The target was 60S ribosomal protein L27 from Opisthokonta, possibly a single domain of it.

Target sequence: MFSVVLQGRHAGKKVVVIKQQDEGTKEHGFPYVIAAGIERYPLKVTKSMGAKKLARRSKIKPFIKVINYNHLFPTRYALELEGLKGVVSNDTFKEVSQREEAKKAIKKLFEERYQSGKNRWFFTPLRF

Starting nanobody, numbered sequentially along the chain: EVQLVESGGGLVQAGGSLRLSCVASGIDIEDYALAWYRQPPGNERDWVATIRLSRKRYADSVKGRFTVSRDNAKNTLYLQMNSLEPEDTATYYCWDLDDDIWGQGTLVTVSS

A model of the two together, with the target as the first chain:
Amino acid sequence: MFSVVLQGRHAGKKVVVIKQQDEGTKEHGFPYVIAAGIERYPLKVTKSMGAKKLARRSKIKPFIKVINYNHLFPTRYALELEGLKGVVSNDTFKEVSQREEAKKAIKKLFEERYQSGKNRWFFTPLRF
Amino acid sequence: EVQLVESGGGLVQAGGSLRLSCVASGIDIEDYALAWYRQPPGNERDWVATIRLSRKRYADSVKGRFTVSRDNAKNTLYLQMNSLEPEDTATYYCWDLDDDIWGQGTLVTVSS
Repeated sequence: MFSVVLQGRHAGKKVVVIKQQDEGTKEHGFPYVIAAGIERYPLKVTKSMGAKKLARRSKIKPFIKVINYNHLFPTRYALELEGLKGVVSNDTFKEVSQREEAKKAIKKLFEERYQSGKNRWFFTPLRF
Repeated sequence: EVQLVESGGGLVQAGGSLRLSCVASGIDIEDYALAWYRQPPGNERDWVATIRLSRKRYADSVKGRFTVSRDNAKNTLYLQMNSLEPEDTATYYCWDLDDDIWGQGTLVTVSS
């Protein structure tokens, strides 16, 4: 399910919820989600492009972030992206290397989805 | 084509109340995620409230004072603002989160 971040650094950004923690933890004393979104968007692509140019223009820089559940609002757009389950854990944000590995996995999934032409709404930035 | 038109802004004394309206066309607002944001003079836009179907969310700074609602028959989103403070002075915008459409804004000035 696609959501929009309501406030904070990424306010106005489209995200997908990866993990929801309905109860706080000692790290975060509030209900939260771990969400992924797009920091740098892919360029326009066409079917006439060669494979090398297509791959270069489809690159995506993602972000992952812990977000207070009350600062997210679900949109009416659905997401079917099963590969996101298990990409993050409660420990992902404790280690730089684990966060970078999670980002790499998310980047691959987002780029594959973009190249397939699915979920175009998600890959279009809001004019926030 | 989606259009949002805000109204109801004005000058009010601290402690007073106002109700803002956002009339929508081109969508059926019942199924859309809609929000109120405000931009204080010289500052960035701040989230105020969001509604979709029966779900509502409020910024901490307005909880208990502001109420978001809608009238589906009139296709209109409302923001009831009570116990207004000078810090509530801003241009208030209606936003369609699903389509990324903003209204023109309506100015609210709260005098001390």

All structures and outcomes here were computed, so statements about binding describe predicted interface quality and were never tested by experiment.

The first design put serine in place of Arg52, a CDR2 residue that packed against the target's Phe73. Predicted binding was reduced, and no reliable pose emerged. Serine was probably too short to cover the ring as arginine's long side chain had. The starting nanobody remained the template, the best design so far and the basis for the next substitution.

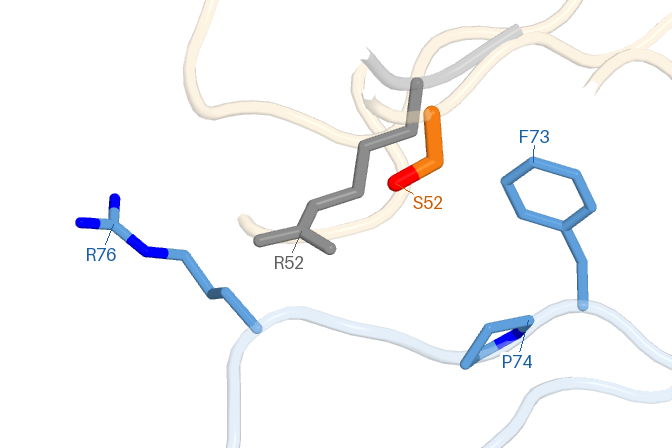
Serine in place of Arg52 near target Phe73, Pro74 and Arg76, with the old side chain gray, the new one orange and target residues blue. Only one of the repeated predictions is pictured each time, with dashes for its possible hydrogen bonds; some don't hold up in repeat predictions, and the text doesn't count them.

The next design had isoleucine in place of Asp31, a CDR1 residue that only grazed the target's Arg76. Predicted binding was essentially unchanged. Isoleucine made equally little contact, suggesting a peripheral position, and the template was kept.

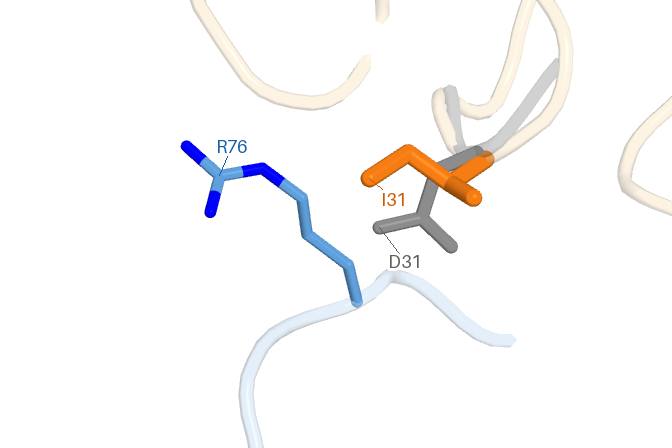
Isoleucine in place of Asp31, with target Arg76.

In CDR3, glutamine was tried in place of Leu97, which rested against Val4 on a target strand. The modelled interface deteriorated, leaving the pose uncertain. A polar amide was probably a poor partner for valine's hydrocarbon side chain, and leucine stayed.

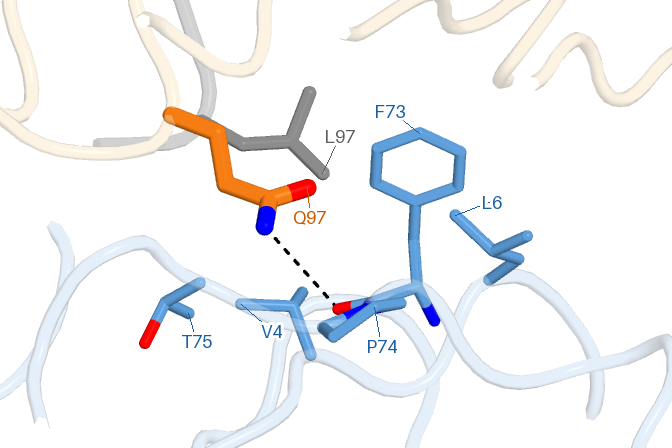
Glutamine in place of Leu97, with target Val4, Leu6 and Phe73.

Leucine was then put in place of Arg55, another CDR2 residue lying against the target's Phe73. Predicted binding improved. Leucine kept that contact and added the neighboring Pro74, and a compact, uncharged side chain probably suited these two nonpolar rings better. This design became the template.

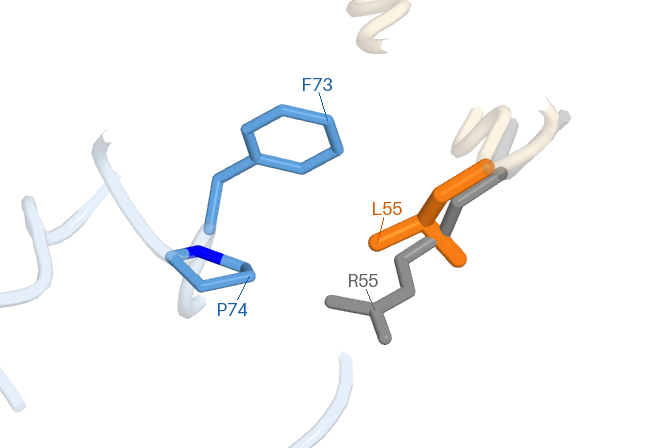
Leucine in place of Arg55, with target Phe73 and Pro74.

One design combined glycine in place of CDR1's Ala33, which touched the target's Phe73, with serine in place of Leu97, which touched its Val4. Predicted binding was greatly reduced, with no dependable pose. Both substitutions removed nonpolar bulk and may have left a gap, though their effects could not be separated. Neither was kept.

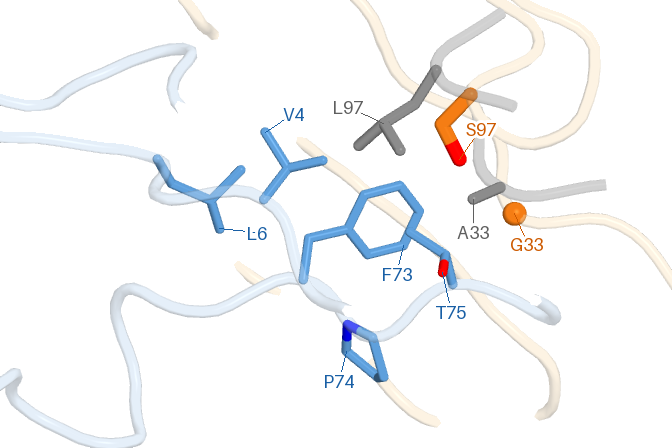
Serine in place of Leu97 and glycine in place of Ala33, with target Val4, Leu6 and Phe73.

Arginine was next placed alone in place of Leu97, opposite the target's Val4. The modelled interface deteriorated sharply, and the nanobody could not be positioned with confidence. Burying a charge against a nonpolar surface is costly, which may explain the loss. The template was retained.

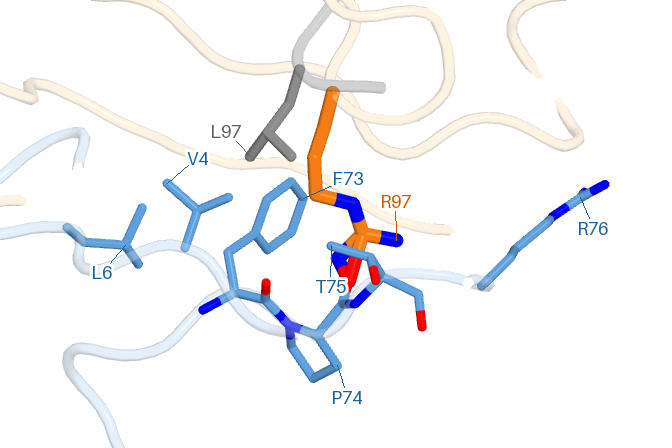
Arginine in place of Leu97, with target Val4, Phe73 and Arg76.

Histidine was introduced in place of Asp98 in CDR3. The aspartate had packed on the target's Arg76 and hydrogen bonded to its backbone, while its own backbone bonded to the target's Tyr77 and Trp121. The result was an improvement in predicted binding. Histidine lost the bond to Tyr77 but kept the others and packed along Thr75, Arg76 and Tyr77, while the binder's Arg52 also reached Thr75. Broader coverage of this loop was the likely benefit, and the design became the template.

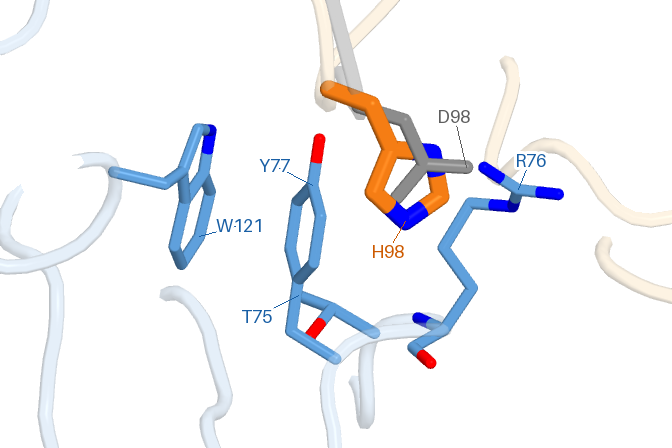
Histidine in place of Asp98, with target Thr75, Arg76, Tyr77 and Trp121.

Isoleucine in place of Leu55, which lay on the target's Phe73 and Pro74, was paired with histidine in place of Leu97, beside its Val4. A large reduction in predicted binding followed, without a trustworthy pose. Histidine's polarity fitted the earlier pattern at position 97, but isoleucine's different branching might also have contributed. Both were dropped.

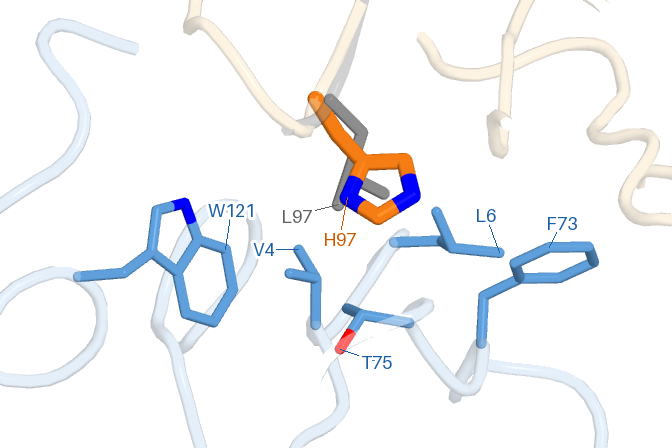
Histidine in place of Leu97, laid onto the template's pose, with target Val4, Leu6 and Phe73.

Another pair was valine in place of Ile51, a CDR2 residue that just brushed the target's Phe73, and asparagine in place of Leu97, the partner of its Val4. The modelled interface deteriorated severely and no clear pose was found. Polarity at position 97 was again the likelier cause, although valine was not tested alone. The template stood.

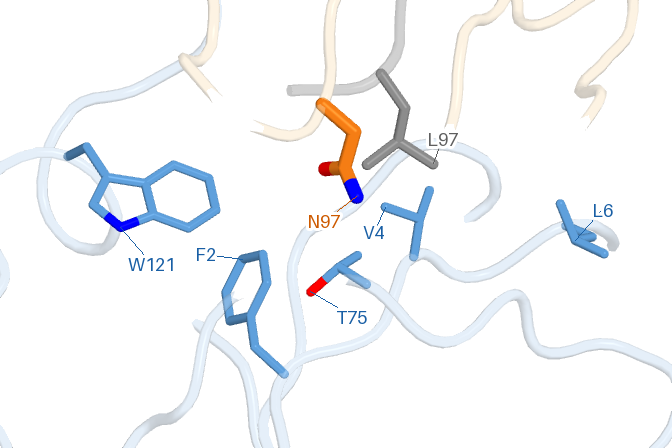
Asparagine in place of Leu97, with target Val4, Leu6 and Thr75.

Tyrosine was tried in place of Leu55, against the target's Phe73 and Pro74. Predicted binding fell steeply, and the docking became unreliable. Aromatic rings often pack well on phenylalanine and proline, but this rigid, hydroxyl-bearing one may not have fitted the space. Leucine was retained.

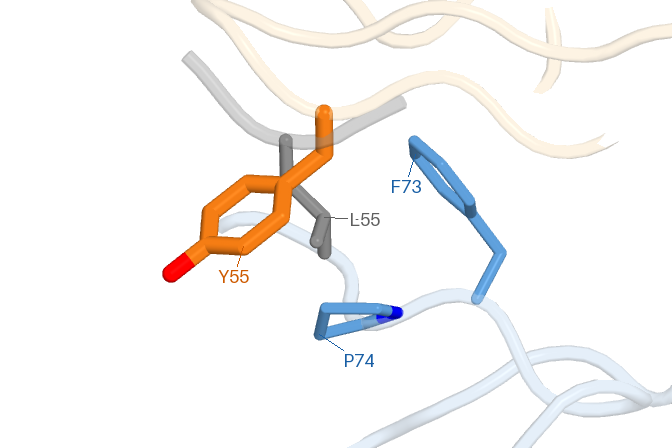
Tyrosine in place of Leu55, with target Phe73 and Pro74.

The following design carried aspartate in place of Glu30, a CDR1 residue without lasting target contact, and glutamate in place of His98, which covered the target's Thr75 to Tyr77. Predicted binding stayed about the same. Asp30 remained out of contact, while Glu98 preserved histidine's contacts and added a salt bridge to Arg76. The binder's Thr50 gained contact with target Leu6, but its Asp31 lost a salt bridge that it made to Arg76 in the template. One ion pair may simply have replaced another, and the template was not changed.

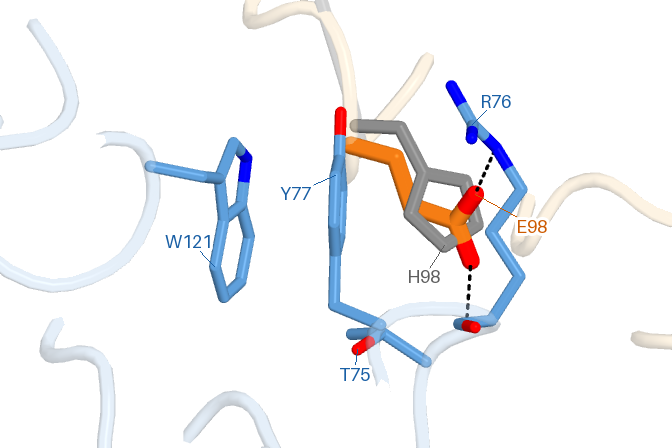
Glutamate in place of His98, with target Thr75, Arg76, Tyr77 and Trp121.

In CDR1, isoleucine was put in place of Tyr32, which had hydrogen bonded to the target's Arg76 at the start but by now scarcely touched it. The modelled interface improved. Isoleucine also made little contact. Elsewhere, the binder's Thr50 gained target Leu6, while Asp31 lost its salt bridge to target Arg76 and Arg52 lost target Thr75. These contacts did not explain the gain. The design became the template.

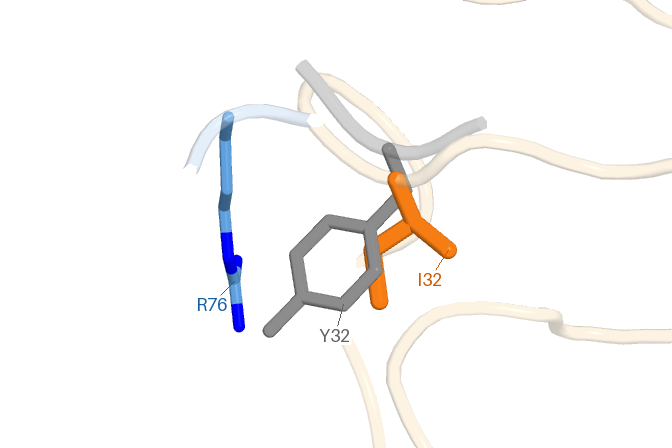
Isoleucine in place of Tyr32, with target Arg76.

Aspartate was next put in place of Leu55, over the target's Phe73 and Pro74. This reduced predicted binding. Aspartate touched only Phe73, and the nearby binder residue Arg57 lost its packing and a hydrogen bond with target Tyr69. A short, charged side chain probably covered the nonpolar patch poorly, and leucine stayed.

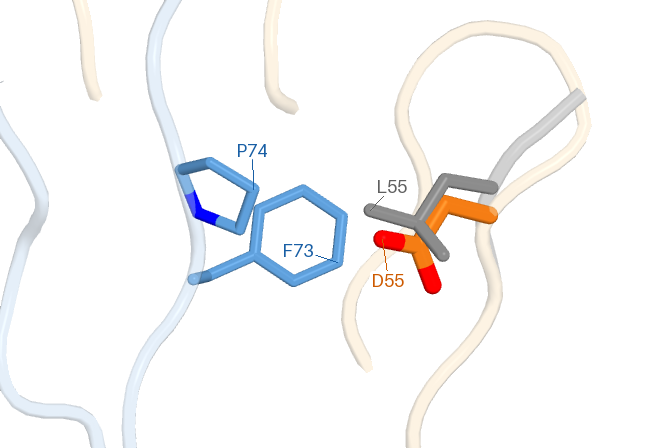
Aspartate in place of Leu55, with target Phe73 and Pro74.

Glutamine was tested in place of Asp100, a CDR3 residue that packed on Leu126 and Arg127 near the target's C terminus and hydrogen bonded to the Arg127 backbone. The modelled interface deteriorated markedly. Glutamine kept the hydrogen bond and the Leu126 contact but no longer packed on Arg127, and the binder's Trp95 lost touch with Leu126. A short, negative side chain seemed better matched to this site beside an arginine, and aspartate was kept.

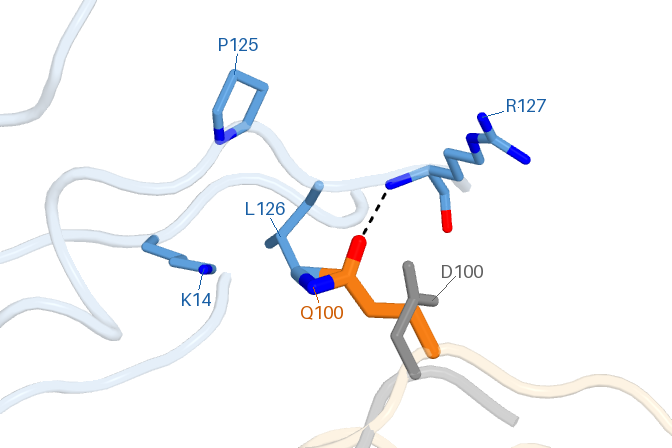
Glutamine in place of Asp100, with target Lys14, Leu126 and Arg127.

Glycine in place of Ala33, which touched the target's Phe73, was then combined with phenylalanine in place of Leu97, which touched its Val4. Predicted binding was improved. Gly33 made no consistent contact, but Phe97 spanned Val4, Phe73 and Thr75, and the binder's framework residue Trp102 gained a hydrogen bond to the backbone of target Arg127. The larger nonpolar ring probably filled the site more fully, perhaps using room freed by glycine, though neither substitution was tested alone. Both entered the template.

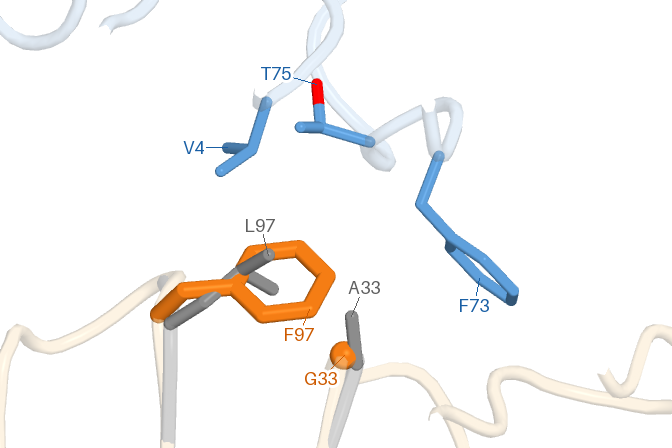
Phenylalanine in place of Leu97 and glycine in place of Ala33, with target Val4, Phe73 and Thr75.

Phenylalanine was also tried in place of Arg57 in CDR2. The arginine had hydrogen bonded to the target's Tyr69 side chain and to the backbones of Tyr69 and Leu72, while packing on Tyr69, Asn70 and Phe73. Predicted binding was strongly reduced, with no well-defined pose. A phenyl ring cannot donate those hydrogen bonds, which probably accounted for the loss. Arginine was retained.

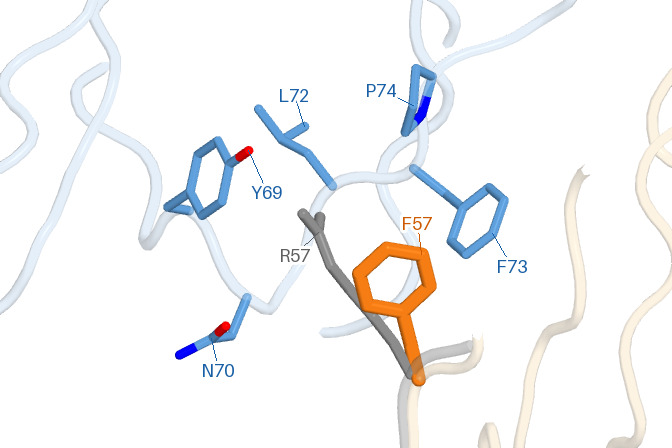
Phenylalanine in place of Arg57, laid onto the template's pose, with target Tyr69, Asn70, Leu72 and Phe73.

Tryptophan was put in place of Asp100, which now formed a salt bridge with the target's Arg127 in addition to its packing and its bond to that residue's backbone. The modelled interface deteriorated greatly, and no credible pose remained. Like glutamine, tryptophan was larger and lacked the negative charge, and either difference may have mattered. The template was kept.

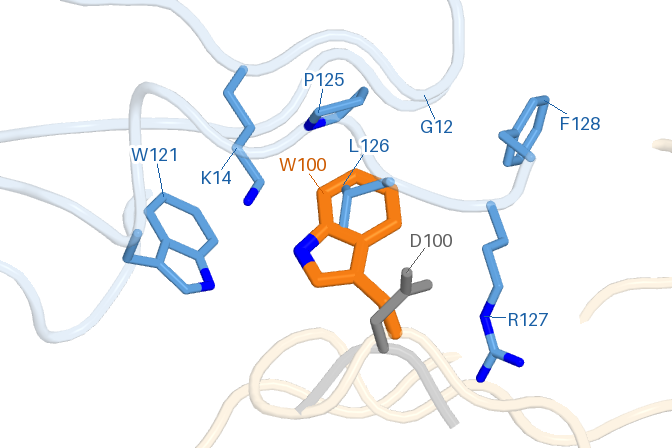
Tryptophan in place of Asp100, laid onto the template's pose, with target Leu126, Arg127 and Phe128.

The best design overall carried Ile32, Gly33, Leu55, Phe97 and His98. Its interface was modelled with confidence, and its predicted binding was greatly improved over the start.

Final sequence: EVQLVESGGGLVQAGGSLRLSCVASGIDIEDIGLAWYRQPPGNERDWVATIRLSLKRYADSVKGRFTVSRDNAKNTLYLQMNSLEPEDTATYYCWDFHDDIWGQGTLVTVSS

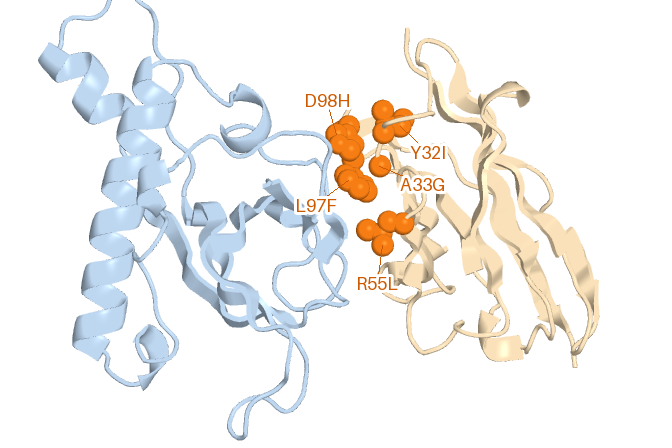
The whole final complex, with the target pale blue, the binder pale orange and the side chains that differ from the start as orange spheres.

Taken together, the predictions favored nonpolar coverage of the target's Val4, Phe73 and Pro74, flanked by specific polar contacts. Binder position 97 did best with phenylalanine, accompanied by Gly33, and position 55 with leucine. The long side chain of Arg52 was preferred to serine over target Phe73. At position 98, histidine or glutamate covered the target's Thr75 to Tyr77. On the flanks, the predictions favored Arg57 for hydrogen bonds to target Tyr69 and Leu72, and the short, acidic Asp100 beside target Arg127. Isoleucine was preferred to tyrosine at position 32 for unclear reasons, while positions 30 and 31 seemed tolerant.

The binder's Tyr37, Trp47, Thr50, Trp95 and Trp102 completed the interface, covering the target's Val4, Leu6, Gln7, Phe73, Leu126 and Phe128 between them, but were never varied. The predictions argued against polar or charged residues at position 97, tyrosine or charged residues at position 55, and giving up Arg52, Arg57 or Asp100.